# Replacing residues in a nanobody against a bacterial plasmid stabilization protein

The target was a bacterial plasmid stabilization protein: MILARTERFKKEFTRLPLSLKGRAEKQLALLLQNPAHPSLHVEKMRGYPDIWEGRIAEGYRFTFQITGTAYLLRRIGTHDILKRP

The starting nanobody, numbered sequentially like the target, was: QVQLVESGGGLVQAGDSLRVSCAGSGFTFDPDTVGWFRQAPGKEREFVASILFDSLKYYADSVRGRFTISRDNAESMMYLQMNSLKPEDTAVYYCAAADGISLPRPPGGFYDYWGQGTQVTVSS

The two are predicted to dock like this:
């Protein structure tokens, strides 16, 4: 598996608080290592087939799709991203 | 069309420092993963260090604390600073890059682009 990032994800990542960017990178790398890791809180999103959510930190989430051999990272930011994942 | 070109290799004495560089070329070179590998004569290529994303760094145990990987995205450059060099660090050093984020080392690590290598020789 690899992680692929959308341009929107890259832009949203740059807008994260500086204190969270390292945590975010570690959590995303953890998705590759162990997608079942409890700290990720990976769940399939209700109402959005093939979209999953995961946790960066309190109040911060990311969304992704599983496409063959890639996790396609879609959004990252506060809970508000879950309105349009 | 992506090319990686290493430079900065050479002959040094044990205990010396050396910095090798890797220049990426091609339109809009901005890899998600960059890394350094090395191959000593008669041995398999081995992982040295990588950066995932902008700042998440990994090192082989044999180089941790002595080597520092860095990247300059604005200049499409990657560097490996090698301090306290030992004769066993003698190898051809290859830079590598990937358009996706993968695990740092094989079997789970995949790199799309490889340089031709630069020789580092450490004499005792």
């Amino acid at each position: 598996m690899i992680l692929a990032r959308t341009e929107r994800f890259k832009k949203e990542f740059t807008r994260l608080p500086l204190s969270l960017k390292g945590r975010a990178e570690k959590q995303l790398a953890l998705l590759l290592q162990n997608p079942a890791h409890p700290s990720l809180h990976v769940e399939k999103m209700r109402g959005y087939p093939d979209i999953w959510e995961g946790r960066i930190a309190e109040g911060y989430r990311f969304t992704f799709q599983i496409t063959g051999t890639a996790y396609l990272l879609r959004r990252i930011g506060t809970h508000d991203i879950l309105k349009r994942p | 069309q992506v090319q990686l070109v290493e430079s900065g290799g050479g002959l040094v004495q044990a205990g010396d420092s050396l910095r090798v560089s890797c220049a990426g070329s091609g339109f809009t070179f901005d890899p998600d993963t960059v890394g350094w590998f090395r191959q000593a004569p008669g041995k398999e290529r081995e992982f040295v260090a990588s950066i995932l994303f902008d700042s998440l760094k990994y090192y082989a145990d044999s180089v941790r604390g002595r080597f520092t990987i860095s990247r300059d995205n604005a200049e499409s450059m990657m560097y490996l600073q090698m301090n306290s060099l030992k004769p066993e660090d003698t190898a051809v050093y290859y830079c590598a890059a990937a358009d996706g984020i993968s695990l740092p080392r094989p079997p789970g690590g995949f790199y799309d682009y490889w340089g031709q290598g630069t020789q580092v020789t450490v004499s005792s």

Every structure and binding outcome here was computed, with no experimental measurement behind it.

## Step 1: S55G

S55, in the binder's CDR2 loop, formed a hydrogen bond with E25 on a target helix. With glycine in its place, predicted binding was far worse than that of the parent sequence, meaning the best design so far, and the replacement was dropped.

The variant could not be placed reliably on the target. Glycine has no hydroxyl to offer a carboxylate and also loosens the backbone, and either effect may have mattered.

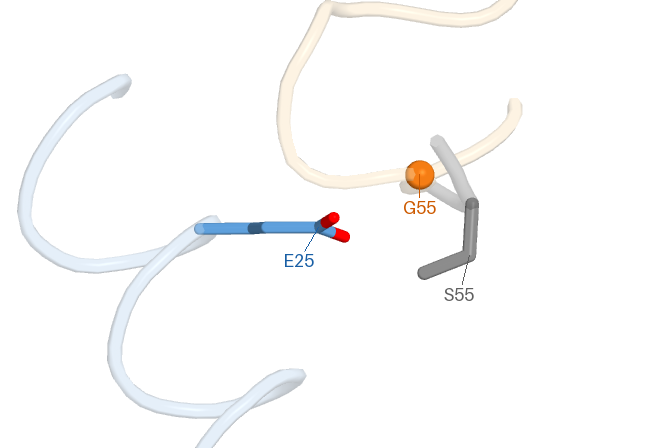
S55G laid onto the parent's pose beside target E25, with the old side chain in gray, the new residue in orange and the target in blue. Here and below, any dashes link polar atoms that lie close in one sampled model; the text counts only contacts that most of the models share.

## Step 2: F53W

F53 in CDR2 lay against target L3 and R5 on a strand and E25 and L28 on a helix. Putting tryptophan there was predicted to make binding much weaker, so phenylalanine stayed.

No dependable binding geometry emerged. Tryptophan is also aromatic, but its larger ring system probably fitted poorly between strand and helix.

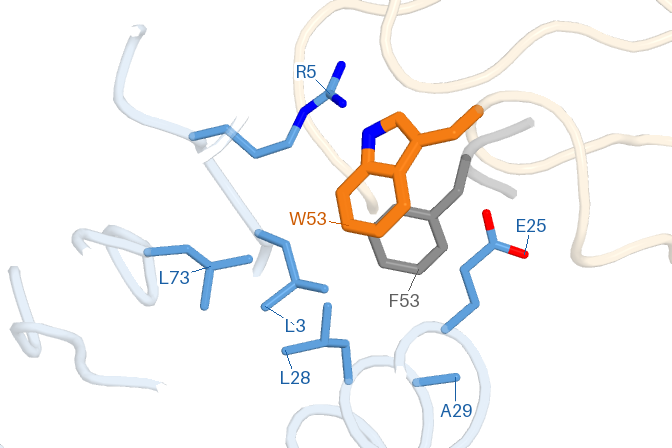
F53W with target L3, R5, E25, L28, A29 and L73.

## Step 3: F53V

Valine replaced the same binder phenylalanine, the neighbor of target L3, R5, E25 and L28. The computed consequence was greatly weakened binding, and the parent sequence was kept.

The complex was too uncertain for its contacts to be read. Valine is hydrophobic, but short and branched, and it probably could not span the surface that the flat ring had covered.

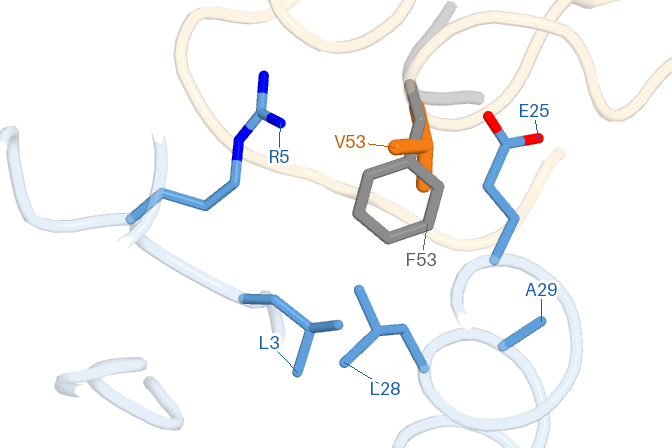
F53V with target L3, R5, E25, L28 and A29.

## Step 4: L52V

L52V shortened a CDR2 side chain that only grazed target E25 and A29. In the model, it appeared to leave the nanobody worse at binding the target, and it was not kept.

The variant had no well-defined position on the target. Such light contacts hardly explained the loss, although leucine may have helped support the loop.

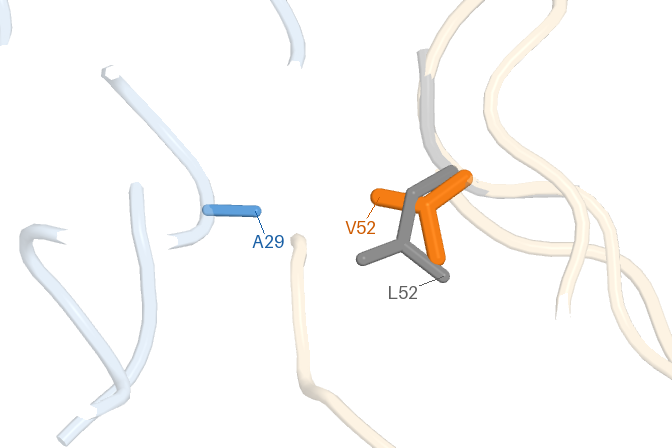
L52V with target A29.

## Step 5: I101L

I101 in the binder's CDR3 loop rested against target L3, and their backbones were hydrogen bonded. Predicted binding after I101L was far worse than that of the parent sequence, so isoleucine remained.

No trustworthy arrangement was found for the complex. Leucine has the same atoms as isoleucine but branches farther from the backbone, which suggested that shape mattered at this strand edge.

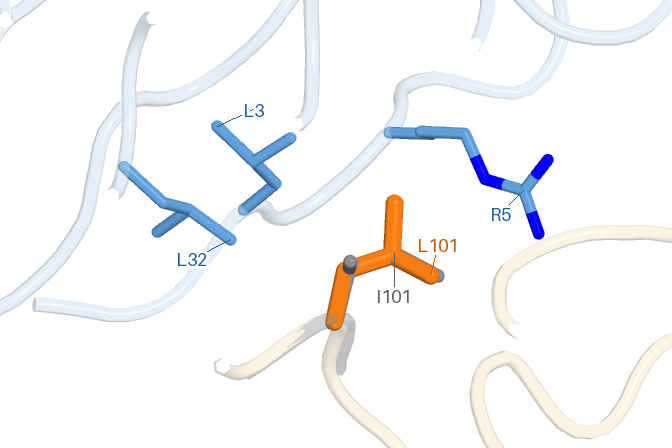
I101L with target L3, R5 and L32.

## Step 6: F53Q

F53Q put a polar amide where the binder's ring had met target L3, R5, E25 and L28. The variant showed much poorer predicted binding and was set aside.

Its placement was unresolved. Glutamine has reasonable reach, but it is flexible and costly to remove from water, so it was probably a poor partner for the target's leucines.

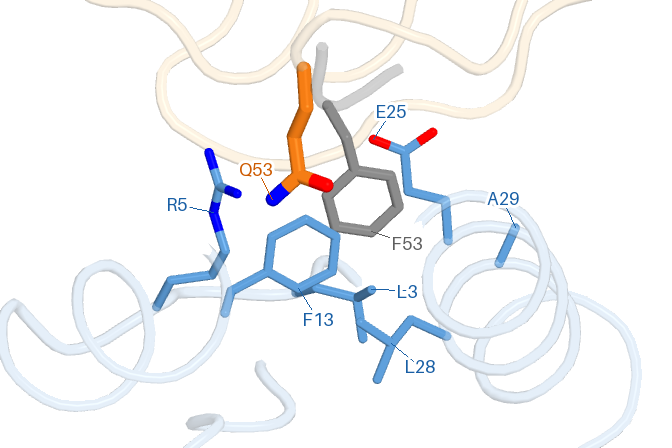
F53Q laid onto the parent's pose, with target L3, R5, F13, E25, L28 and A29.

## Step 7: F53E and L56W

This step paired F53E with L56W in CDR2. F53 had contacted target L3, R5, E25 and L28, while L56 lay against target E25 and K26 and made a backbone hydrogen bond to E25. Against the parent sequence, the pair was predicted to be far worse, and neither was kept.

The model gave no reliable complex. Glutamate would have brought a negative charge near target E25 and the leucines, and tryptophan might have crowded the helix, but their effects could not be separated.

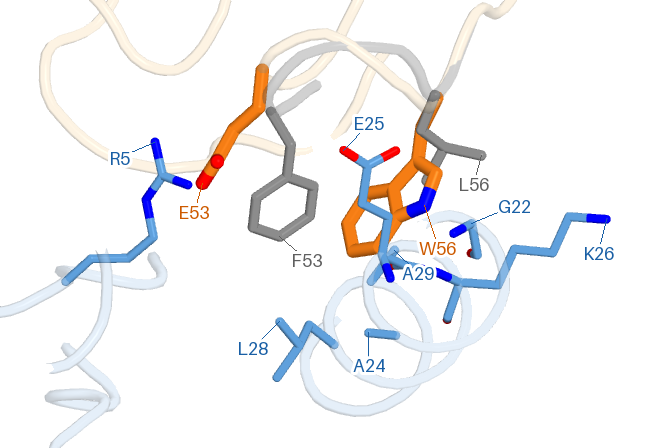
F53E and L56W laid onto the parent's pose, with target R5, G22, A24, E25, K26, L28 and A29.

## Step 8: F53W and Y58F

F53W again enlarged the binder's ring between the target strand and helix, while Y58F removed a hydroxyl from a CDR2 residue that brushed target A29 and Q33. Together they were expected to make binding much weaker, and both were dropped.

The binding geometry was again uncertain. F53W had fared similarly alone and could have accounted for the loss. Y58F did not rescue it, and its own effect remained unknown.

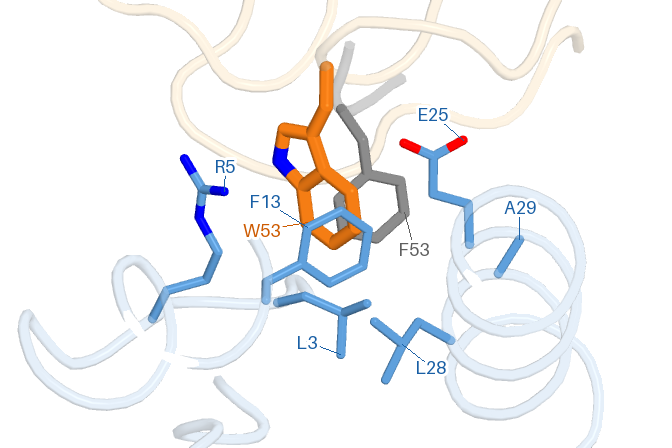
F53W with target L3, R5, F13, E25, L28 and A29.

## Step 9: S55K

Lysine replaced binder S55, a hydrogen bond partner of target E25. The modelled consequence was sharply weakened binding, so serine stayed.

No salt bridge could be established, because the variant's position was unclear. Opposite charges help only when the geometry suits them, and together with S55G this suggested a need for a short side chain able to form a hydrogen bond.

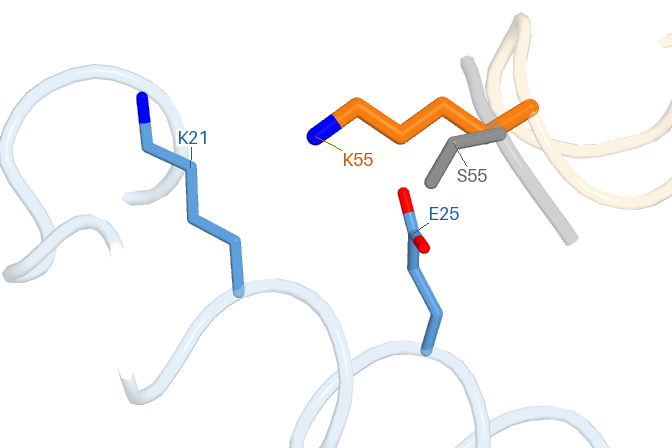
S55K with target K21 and E25.

## Step 10: F29S and D54E

F29S changed a CDR1 residue with no consistent target contact. D54E lengthened a CDR2 residue that made a backbone hydrogen bond to target E25, with the like charges close together. In the model, the pair appeared to leave the nanobody better at binding, and it became the parent sequence.

S29 lightly touched target K10, and binder F110 gained contact with target I2. E54 kept both the hydrogen bond and the nearby like charge. Its extra length may have let the carboxylate sit more comfortably, or serine may have let CDR1 settle differently, but neither replacement could be credited alone.

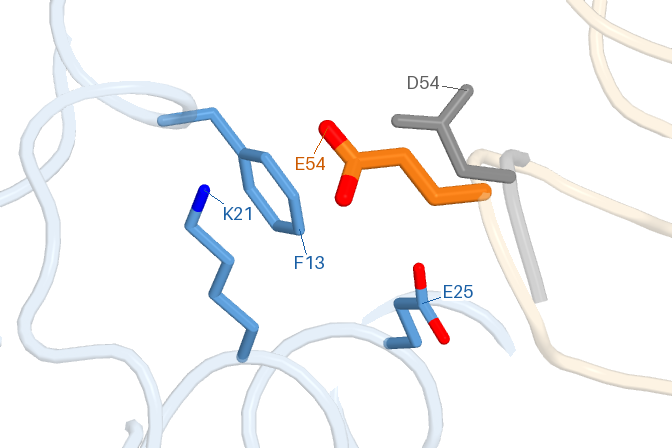
D54E with target F13, K21 and E25.

## Step 11: L56F and L103K

L56F altered the CDR2 leucine beside target E25 and K26, and L103K altered the CDR3 leucine lying against target L32 and Q33. Predicted binding was far worse than that of the parent sequence, and both leucines were retained.

F56 preserved the earlier contacts and added target A29, while K103 kept target Q33 but lost L32. Trading a hydrophobic contact for a charged side chain was a plausible cause, though the bulkier F56 may also have contributed.

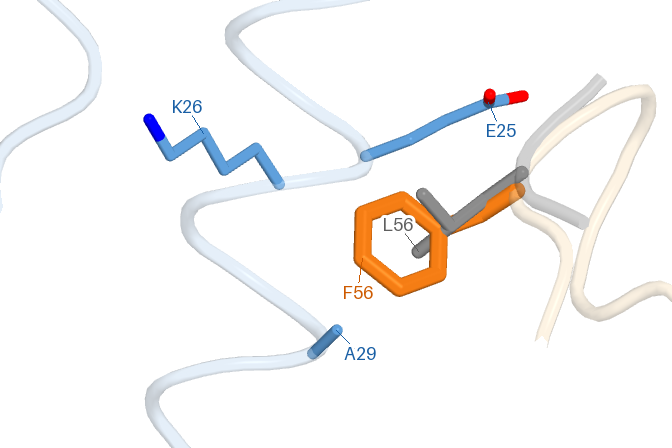
L56F with target E25, K26 and A29.

## Step 12: S55M and L56A

S55M and L56A changed adjacent CDR2 residues. In the parent sequence, S55 bonded to target E25 through both backbone and side chain, and L56 added a backbone hydrogen bond to E25 while resting on target E25 and K26. The variant showed much poorer computed binding and was discarded.

It had no credible placement. Methionine lacks serine's hydroxyl and alanine covers less surface than leucine, so either could have loosened the loop's hold on the helix.

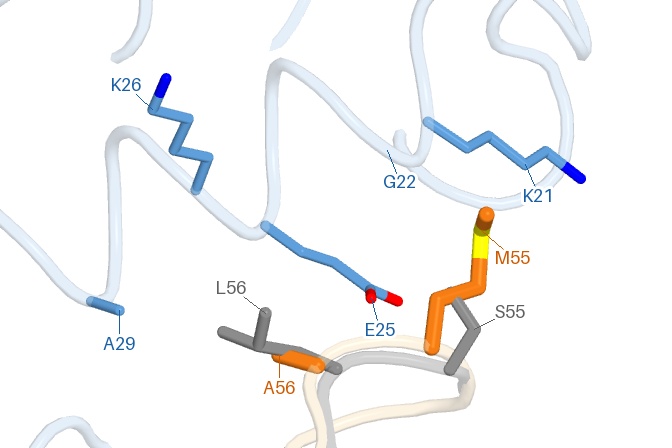
S55M and L56A with target K21, G22, E25, K26 and A29.

## Step 13: Y58N

Asparagine replaced binder Y58, which made only glancing contact with target A29. Compared with the parent sequence, predicted binding was far worse, so tyrosine stayed.

N58 had no lasting target contact. Elsewhere, binder S29 gained a hydrogen bond to target K10, E54 a salt bridge with target K21, and L103 contact with target A29. These gains did not explain the outcome. The aromatic ring may have braced CDR2 or sheltered the edge of the interface.

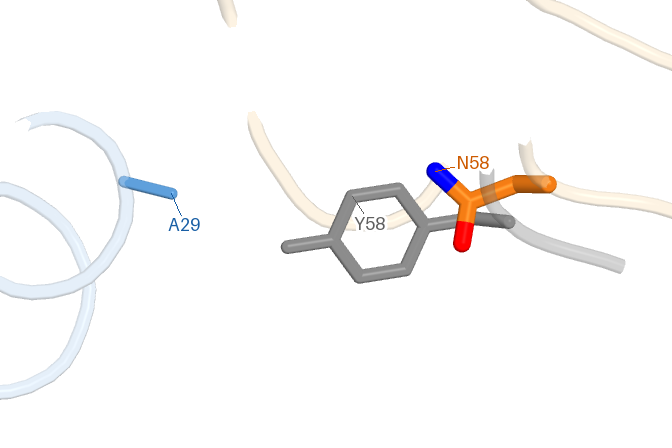
Y58N with target A29.

## Step 14: I101L

I101L was tried again, now alongside the inherited F29S and D54E. Binder I101 still met target L3 through side chain contact and a hydrogen bond between backbones. The replacement was predicted to make binding much weaker and was dropped.

This time L101 kept both interactions, and binder P104 gained contact with target Q33, so the contacts gave no clear reason. A large loss in both backgrounds nevertheless suggested that isoleucine's branching near the backbone suited this strand pairing.

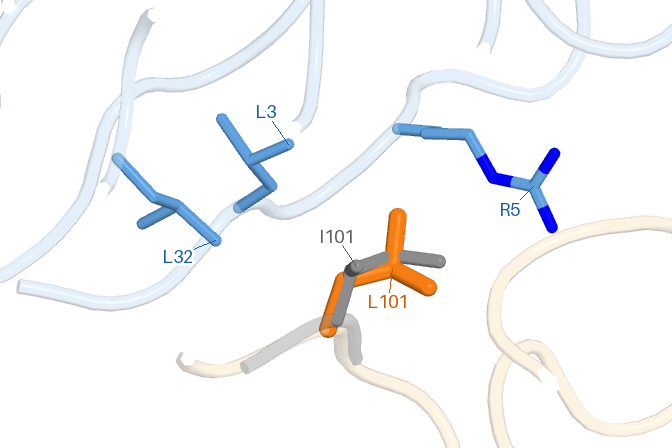
I101L with target L3, R5 and L32.

## Step 15: A98S

A98S added a hydroxyl to a CDR3 residue that had no persistent contact with the target. The predicted consequence was strengthened binding, and the replacement joined the parent sequence.

S98 made no regular target contact either, but binder I101 now also lay against target R5. The benefit was probably indirect, perhaps through a small change in the shape or stability of CDR3.

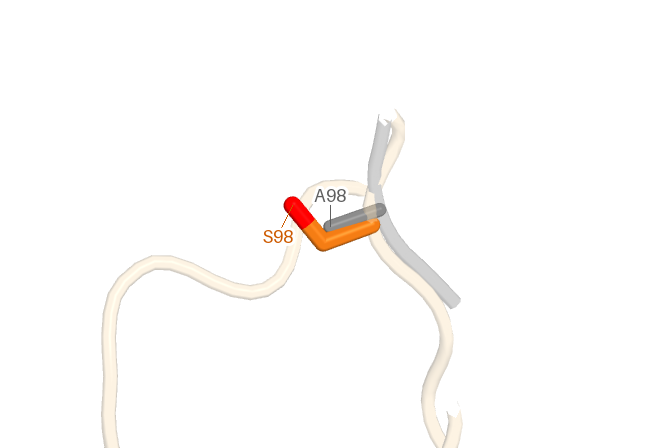
A98S, with no target residue close enough to be drawn.

## Step 16: D32I

Isoleucine replaced D32 in CDR1, which formed a salt bridge with target R5. In the model, this left the nanobody far worse at binding, and aspartate was kept.

The variant could not be positioned with confidence. A hydrocarbon side chain cannot pair with arginine's charge, so losing the salt bridge was the likely cost.

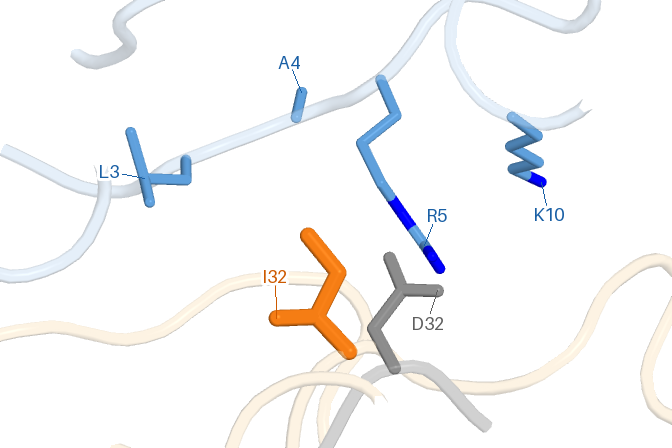
D32I with target L3, A4, R5 and K10.

## Step 17: D32R

D32R reversed the charge of the binder residue paired with target R5. Computed binding was far worse than that of the parent sequence, which stayed unchanged.

No convincing complex was obtained. Besides removing the salt bridge, arginine would have placed a positive charge near target R5 and K10, where repulsion was likely.

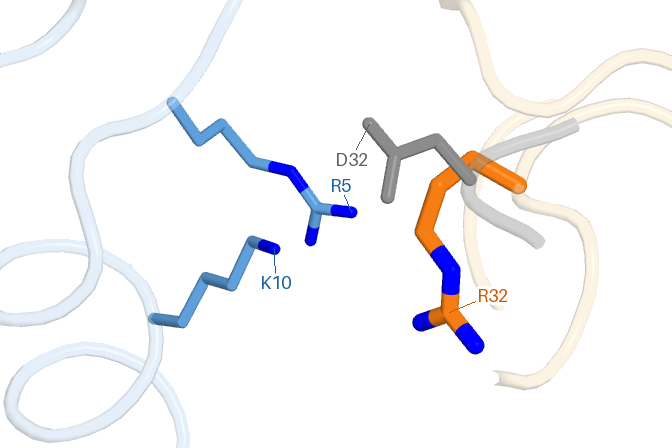
D32R with target R5 and K10.

## Step 18: D32W

D32W exchanged the same binder carboxylate, opposite target R5, for a large aromatic ring. The variant showed much poorer predicted binding and was not carried forward.

W32 pressed against target R5, F9 and L73. Binder S29 gained a hydrogen bond to target K10, and E54 a salt bridge with target K21. However, target R5 lost its salt bridge and its contacts with binder F53 and I101, and binder L56 lost target K26. As with isoleucine and arginine, the missing negative charge was the simplest explanation, and the new contacts apparently could not compensate.

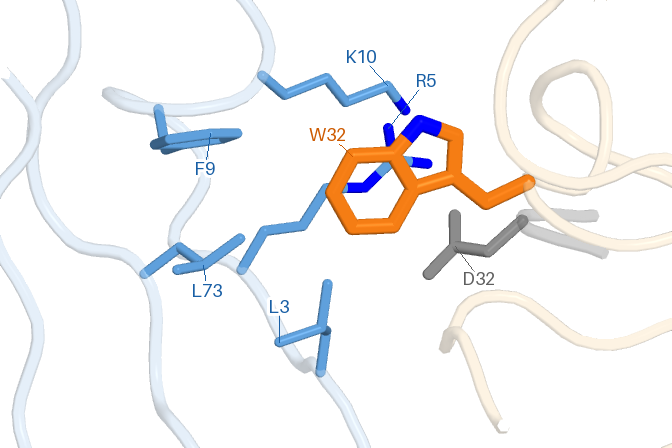
D32W with target L3, R5, F9, K10 and L73.

## Step 19: G100V

G100V added a side chain at a CDR3 position that only skimmed target L3. Against the parent sequence, predicted binding was better, and valine was kept.

V100 settled against target I2, while binder I101 lost its contact with target R5. Valine probably helped by covering hydrophobic surface on the strand, and it may also have stiffened the loop next to the backbone pairing at I101.

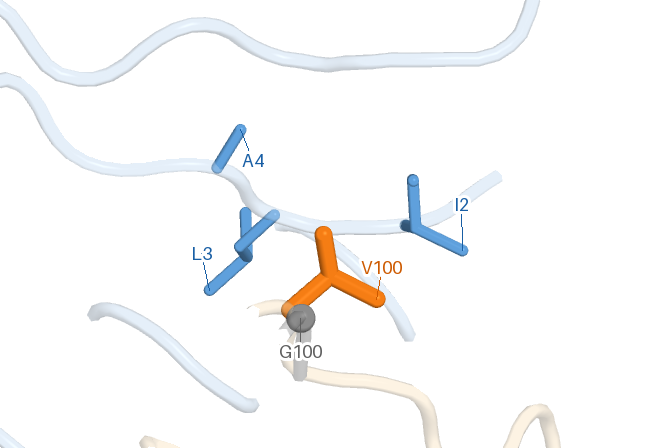
G100V with target I2, L3 and A4.

## The resulting nanobody

The best design carried F29S, D54E, A98S and G100V, and was predicted to bind far better than the starting nanobody.

Its sequence was: QVQLVESGGGLVQAGDSLRVSCAGSGFTSDPDTVGWFRQAPGKEREFVASILFESLKYYADSVRGRFTISRDNAESMMYLQMNSLKPEDTAVYYCAASDVISLPRPPGGFYDYWGQGTQVTVSS

Its interface was modelled with confidence and kept the main starting contacts. Binder D32 now formed salt bridges with both target R5 and K10, E54 rested against target F13, and binder R105 made a hydrogen bond to the backbone of target Q33.

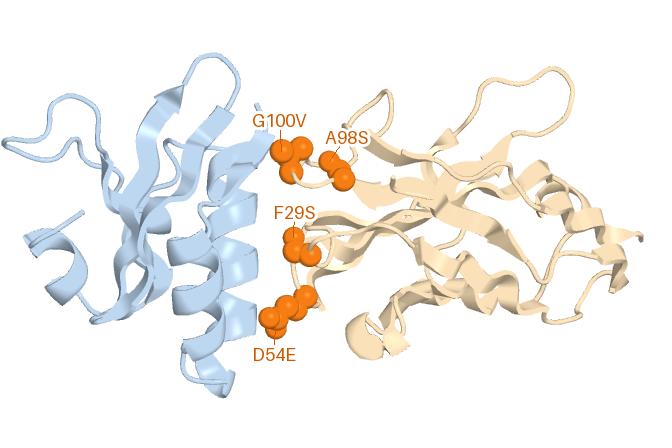
The whole final complex, with the target in pale blue, the binder in pale orange and the side chains that differ from the start as orange spheres.

## What this target wanted from a binder

The predictions favored a binder that held both the target's I2 to R5 strand and its helical surface from E25 to Q33. Along the strand, they favored aspartate at binder position 32 to meet target R5 and nearby K10, and branched hydrophobic residues in CDR3: valine at 100 against target I2 and isoleucine at 101 against target L3. Binder F53 bridged strand and helix, and larger, smaller and polar replacements all fared much worse.

On the helix, the favored designs directed the backbone of binder residues 54 to 56, and the small hydroxyl of S55, toward target E25. They kept leucines at 56 and 103 and gained S29 and E54, although these positions were only changed in pairs. Binder residues with little or no target contact mattered too, with L52, Y58 and S98 each preferred to the alternative compared singly.

The predictions argued against removing the negative charge at 32, reshaping the side chain at 53 or 101, or giving up the serine at 55. Neither a chemically similar replacement nor an added contact was enough to ensure better predicted binding.